The target was large subunit ribosomal protein L7A, or a domain of it.

Target sequence: MSSNKIGSSKIVIGAKQTLKAVTNDKALKVYIARDAEEHVTKKIIDVCKIKSINIIYVDTMKELGEMCGIDVGAATAAELK

Starting antibody Fv, numbered sequentially along each chain: VH: QVQLVQSGAEVKKPGSSVKVSCKASGGSFSDDIYSWVRQAPGQGLEWMGWIYPDLDLKNYAQKFQGRVIITADESSNTAYMELNSLKSEDTAVYYCAKLGEDYDRRTGTYKGFYIDIWGQGTMVTVSS VL: DIVLTQTPLSLPVSLGDQASISCRSSQSLLNSNGNNDLHWYLQKPGQSPKLLIYKATNRASGVPDRFSGSGSGTDFTLKISRVEAEDLGVYFCSQTGKLLLTTFGAGTKLELK

Co-folded model of the target and the binder:
């Protein structure tokens, strides 16, 4: 767990995988970068609000990427049940 | 800017079904949530259900569970509400509506959903 | 299930009067973001409902500032500072909560004396 602050080894990274996880009720909590573009995050936020899934906001995509242990930024991630 | 235009009035017999259409224009159909609400003559508003077309995600009021089917056709920008096993108490005006939402992009704070835009309504009369 | 109770059910007025309509919720509508998920609609005779106030206090686009919404938690009020003829009709409060479950009050008919 080098640069990553997410305490679970069961994560998915990126908008497509995050959306699939929340829609299929597999997400425990969701991380969203505040500087991500709205069209990337809107559906994920909508589903999280509808289903009462906890959202943790992270200031930047760079920071979220580091929390996930990757060398690039991430717009969203999900911690799986 | 979004406009919702519904199909015309219908007269139905008990036990039959009705399918009301709602065509959206002036927006991005698949990205919006559409709700159905009815109003019996001289009565209040009664929520029936909603659909999120892009995700094919939907929910129905418990009263209508098993009788209502809400669908969407993205190619025609049209939402549908089908009500089966009609009874005289189903006589009502049926509205489609689009939910509005606030999202504060700067803070990432989600502010909520509310019914924003209503269609003109479709009168459905159920009588012998 | 959330129940919204509107009072009065009928509100006779003269033009130019101030009007006040109450909506009480069986459960708090205050969400974790500090917003109240309570909305007001006006249905004029022969028309569809139209959004008037969203999230308790915010006027929808094009709504005159003589309309104001207030309240928090379980008790909400819609006020009209000077009633005009175009304000006559039925006012509904509404909430949209978890799983987008939606409830409406029974309505308040604003009508001339």

All structures and outcomes described here were computed rather than measured.

The first trial paired heavy Y52F with heavy E101D, and the prediction was a loss in affinity. In CDR-H2, Tyr52 had hydrogen-bonded to target Asp46, whereas Phe, lacking the hydroxyl, only grazed that helix. Asp101 in CDR-H3 preserved the salt bridge to target Lys42, although heavy Asp31 lost its backbone hydrogen bond there. The missing hydroxyl was a plausible cause.

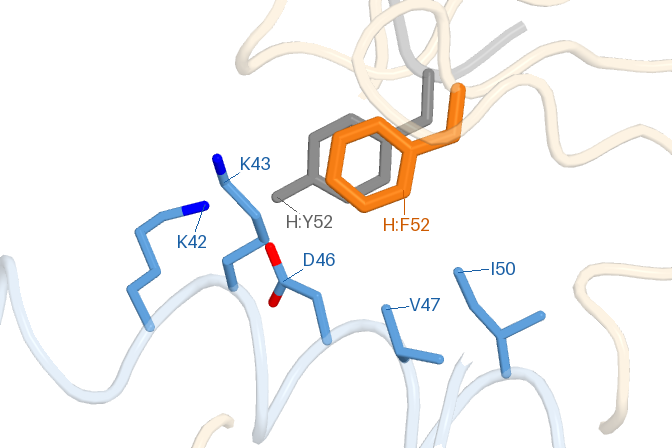
Heavy Y52F near target Lys42, Lys43, Asp46, Val47 and Ile50, with the old side chain gray, the new one orange and the target blue. Dashes in these pictures mark polar contacts in a single prediction; the description keeps to bonds found in a majority of the models.

Heavy G112A with light L99I was expected to leave binding essentially unchanged. Gly112 had merely brushed target Lys49, and Ala made no steady contact. In CDR-L3, Ile99 lost leucine's packing against target Ile50 but kept the hydrogen bond between their backbones, which requires no particular side chain.

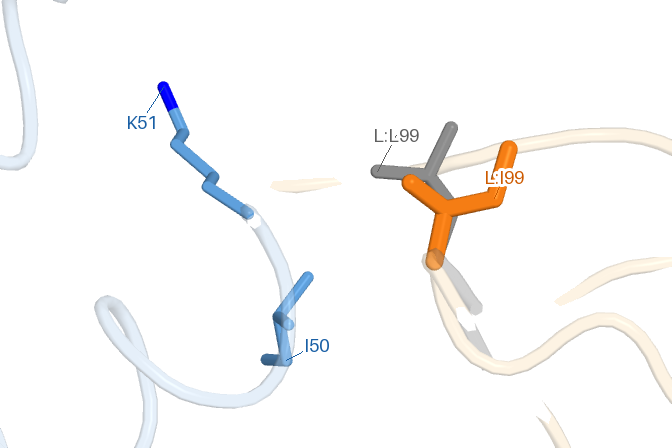
Light L99I beside target Ile50 and Lys51.

The heavy Y52E and D54E mutant was predicted to bind far less avidly than the running best, still the starting design. Tyr52 had engaged target Asp46, and Asp54 had formed a salt bridge with target Lys43. The mutant could not be placed reliably, so its contacts were unknown, but a carboxylate at 52 might have been repelled by Asp46.

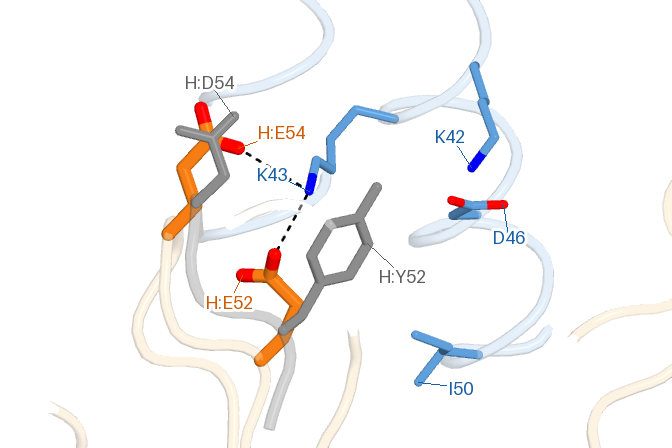
Heavy Y52E and D54E with target Lys42, Lys43, Asp46 and Ile50.

As a variant of the running best, heavy Y110F with light A60Y was modelled as an about equally effective binder. Tyr110 in CDR-H3 had rested against target Ile45 and Lys49, and Phe retained the Lys49 contact, suggesting a dispensable hydroxyl. Light position 60, in CDR-L2, made no lasting contact with either side chain.

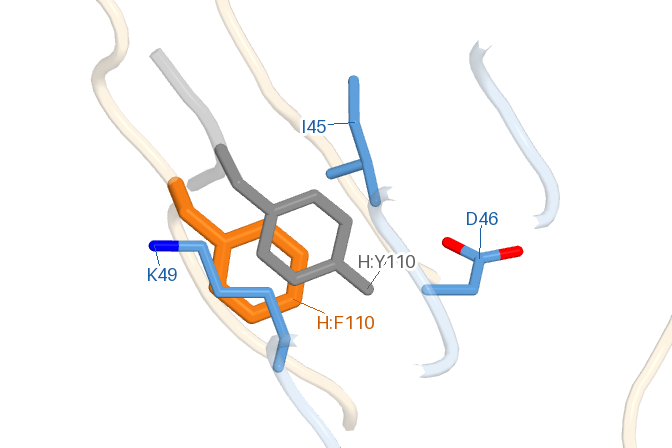
Heavy Y110F near target Ile45, Asp46 and Lys49.

For heavy Y103P with light L100E, the computed outcome was lower affinity. Proline gave up the contact that Tyr103 in CDR-H3 had made with target Ile45. Glu100 scarcely reached target Ile50, against which leucine had packed, and neighboring light Leu99 lost its backbone hydrogen bond. A charge probably suited this nonpolar patch poorly, though proline may also have distorted the heavy loop.

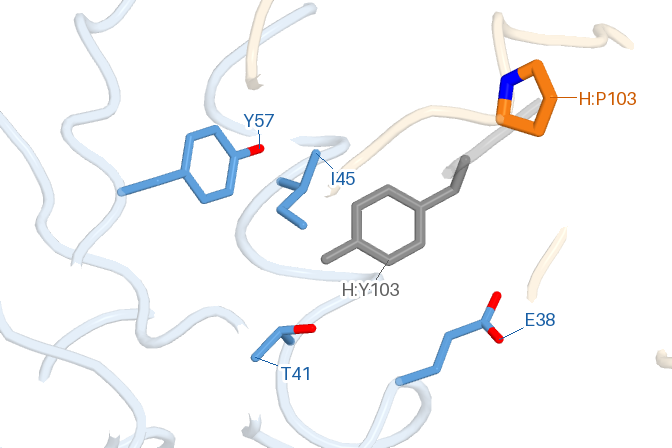
Heavy Y103P with target Glu38, Thr41, Ile45 and Tyr57.

Heavy Y103L with light K98M was expected to make little difference to binding. Leu103 traded the contact with target Ile45 for one with Lys49. Met98 settled against the target loop residue Ser52, which lysine had only skimmed. An aromatic ring at 103 thus appeared unnecessary.

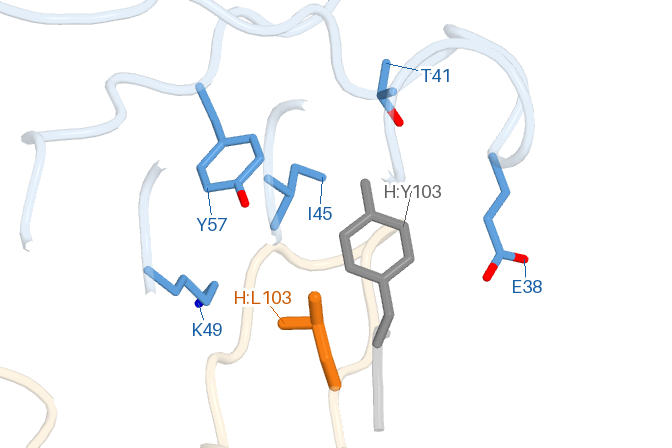
Heavy Y103L near target Glu38, Thr41, Ile45, Lys49 and Tyr57.

The heavy G112Y and F113P mutant was predicted to bind less avidly than the running best. Phe113 had lain across target Asp46, Lys49 and Ile50, but neither Pro113 nor Tyr112 held a steady contact. Heavy Tyr103 and Arg105 also lost their packing against target Ile45 and Glu38, respectively, suggesting a wider disturbance of CDR-H3.

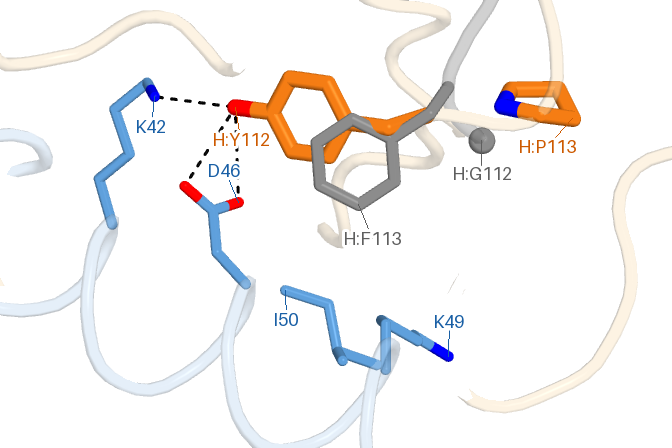
Heavy F113P and G112Y with target Lys42, Asp46, Lys49 and Ile50.

Heavy D54Q with heavy G108F gave a weaker predicted binder. Neutral Gln54 still lay against target Lys43 but could not form the salt bridge. In CDR-H3, Phe108 leaned on target Arg34 and Tyr57, while glycine's backbone hydrogen bond to the Tyr57 strand disappeared. The added packing apparently did not repay these polar losses.

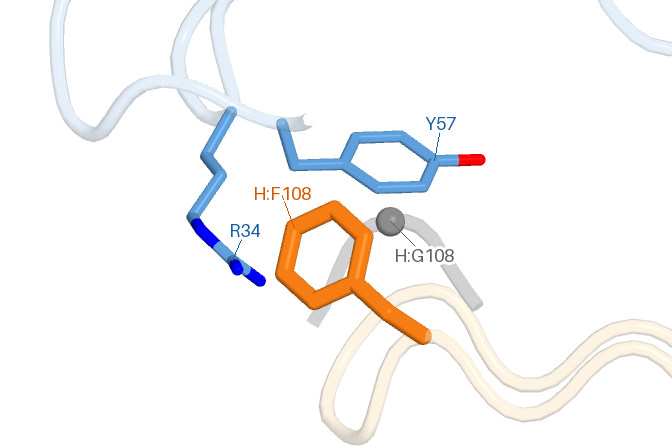
Heavy G108F beside target Arg34 and Tyr57.

For heavy Y103R with heavy R105W, the prediction was no real change in affinity. Arg103 only grazed the target helix where tyrosine had packed. Trp105 kept the contact with target Glu38 but lost arginine's packing against Glu37 and hydrogen bond to the Ala36 backbone. The contacts did not explain why these losses cost so little.

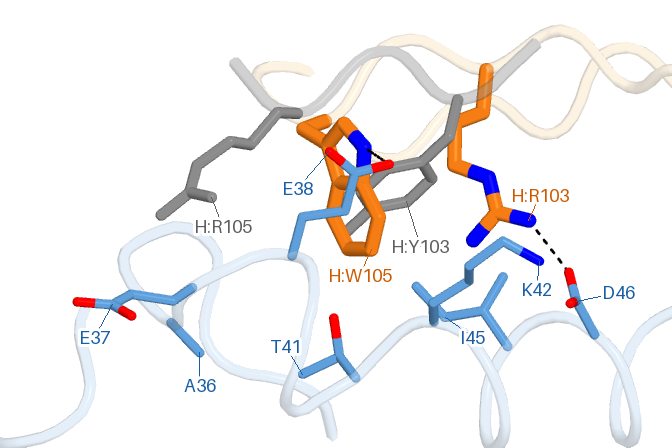
Heavy R105W and Y103R with target Ala36, Glu37, Glu38, Thr41, Lys42, Ile45 and Asp46.

Heavy Y103L with heavy F113L was expected to weaken binding. Leu113 reached target Lys49 but no longer Asp46 or Ile50. Leu103 left target Ile45, and heavy Glu101 came near the like-charged target Glu38. Because Y103L had been tolerated earlier, the loss of the broad Phe113 ring was the likelier cause.

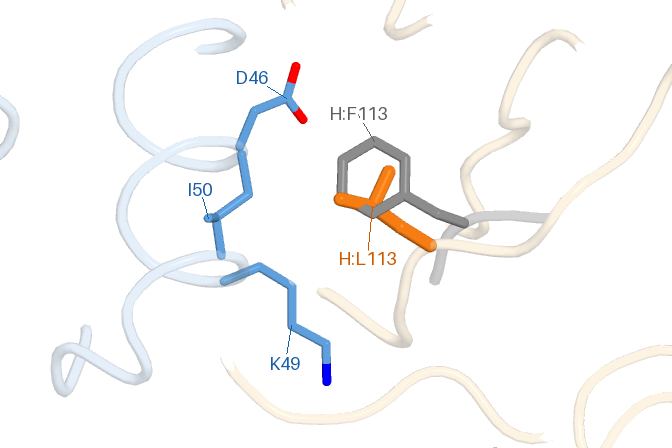
Heavy F113L near target Asp46, Lys49 and Ile50.

The heavy Y52R and Y110K mutant was modelled as binding less avidly than the running best. Arg52 formed a salt bridge with target Asp46 but sat near the positive Lys42, while Lys110 touched target Lys49 and no longer Ile45. Heavy Asp54 and Glu101 both lost their salt bridges, and heavy Asp31 its hydrogen bond. Extra positive charge probably fitted this lysine-rich helix badly.

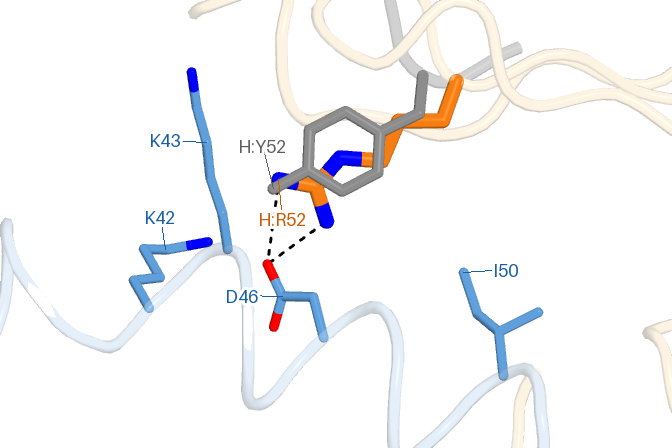
Heavy Y52R with target Lys42, Lys43, Asp46 and Ile50.

Heavy L55I with heavy Y110D gave a stronger predicted binder and became the running best. In CDR-H2, Ile55 only brushed target Leu19, where leucine had packed. Asp110 exchanged tyrosine's packing for a salt bridge to target Lys49. Heavy Lys111 also paired with target Asp46, despite nearing Lys42, while heavy Tyr103 lost its contact with Ile45. The new charge pairs plausibly supplied the gain, though neither replacement was tested alone.

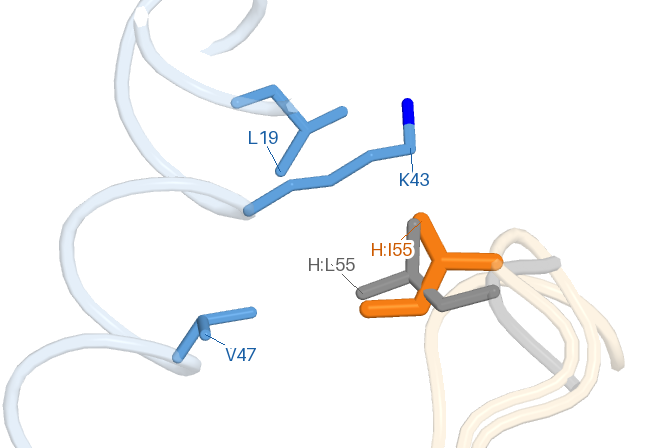
Heavy L55I near target Leu19, Lys43 and Val47.

For heavy D110F with heavy K111L, the computed result was a loss in affinity against this new running best. Phe110 lay against target Lys49 without the salt bridge, and Leu111 lost lysine's pairing with target Asp46 and its packing against Ile45 and Lys49. The binder shifted, bringing heavy Ile33 and Tyr52 onto target Ile50 and drawing heavy Phe113 off Asp46. The new packing apparently fell short of replacing the charge pairs.

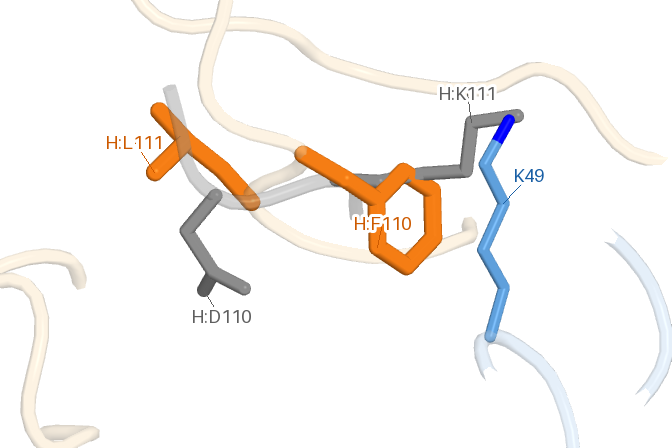
Heavy K111L and D110F near target Lys49, with the old binder laid onto the new pose.

Heavy G108R with heavy D110L was expected to strengthen binding and became the running best. Gly108 had by now only skimmed the target. Arg108 hydrogen-bonded to target Thr41 and the backbones of Arg34 and Ala36, lay against Glu38 and Tyr57, and restored the backbone bond to Tyr57. Leu110 covered target Ile45, Asp46 and Lys49. Heavy Tyr103 packed against target Lys42 and Ile45, and heavy Arg105 paired with Glu38. This network seemingly outweighed the lost salt bridges of heavy 110 and 111 and the lost Asp31 hydrogen bond, although credit could not be divided between the replacements.

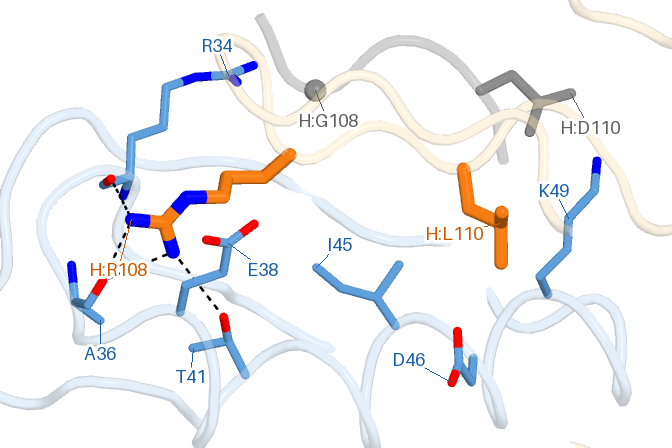
Heavy G108R and D110L with target Arg34, Ala36, Glu38, Thr41, Ile45, Asp46 and Lys49.

The heavy I55L and light L99F mutant was predicted to bind about as avidly as the running best, and was not retained. Leu55 regained its packing against target Leu19, while heavy Phe113 lost contact with Asp46. Phe99 preserved both the backbone bond to target Ile50 and the contact with Lys51. Both positions seemed tolerant of these nonpolar exchanges.

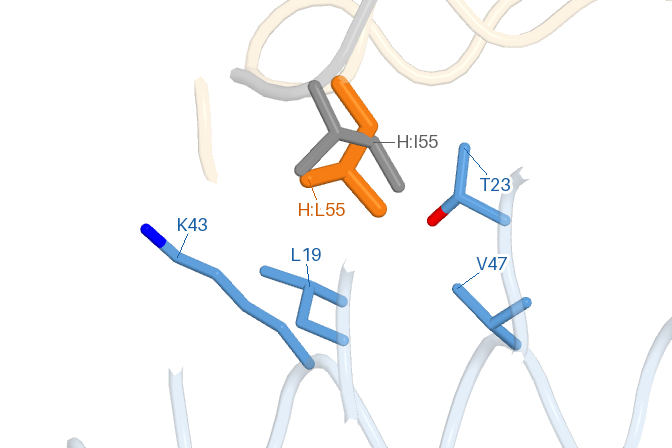
Heavy I55L near target Leu19, Thr23, Lys43 and Val47.

The best design overall carried heavy L55I, G108R and Y110L, and was predicted to bind far better than the starting design, with a confidently modelled interface.

Final sequence: VH: QVQLVQSGAEVKKPGSSVKVSCKASGGSFSDDIYSWVRQAPGQGLEWMGWIYPDIDLKNYAQKFQGRVIITADESSNTAYMELNSLKSEDTAVYYCAKLGEDYDRRTRTLKGFYIDIWGQGTMVTVSS VL: DIVLTQTPLSLPVSLGDQASISCRSSQSLLNSNGNNDLHWYLQKPGQSPKLLIYKATNRASGVPDRFSGSGSGTDFTLKISRVEAEDLGVYFCSQTGKLLLTTFGAGTKLELK

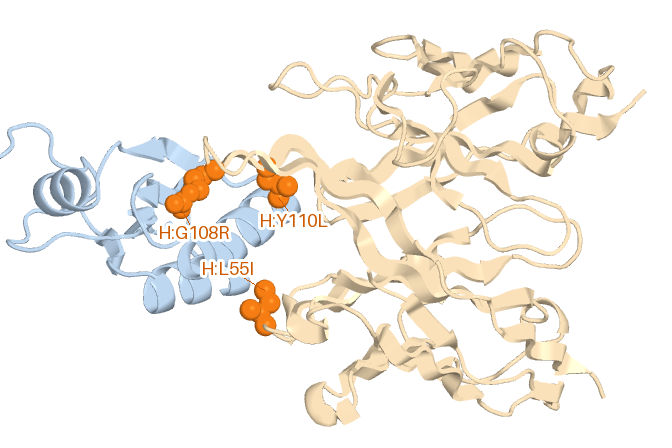
The final complex, with the target pale blue, the binder pale orange and side chains differing from the start shown as orange spheres.

The predictions favored a binder matched to the mixed chemistry of the target helix from Glu38 to Lys51. Heavy Tyr52 supplied a neutral hydrogen-bond donor for Asp46, and acidic heavy residues at 54 and 101 met Lys43 and Lys42. The broad ring of heavy Phe113, with heavy Trp50 and light Leu100, covered Ile50, whose backbone bonded to light 99. The best combination placed Leu at heavy 110, over Ile45 and Lys49, and Arg at heavy 108, where its long side chain could donate hydrogen bonds to the neighboring target loop. Asp at 110 also served, alongside heavy Lys111.

Heavy 55, 103 and 105 and light 98 and 99 allowed some variation. Within the limits of paired replacements, the predictions argued against replacing heavy Tyr52, neutralizing heavy Asp54, shrinking heavy Phe113, placing proline at heavy 103 or 113, setting an acid against target Ile50, or adding positive charge at heavy 52 and 110 beside the target's lysines.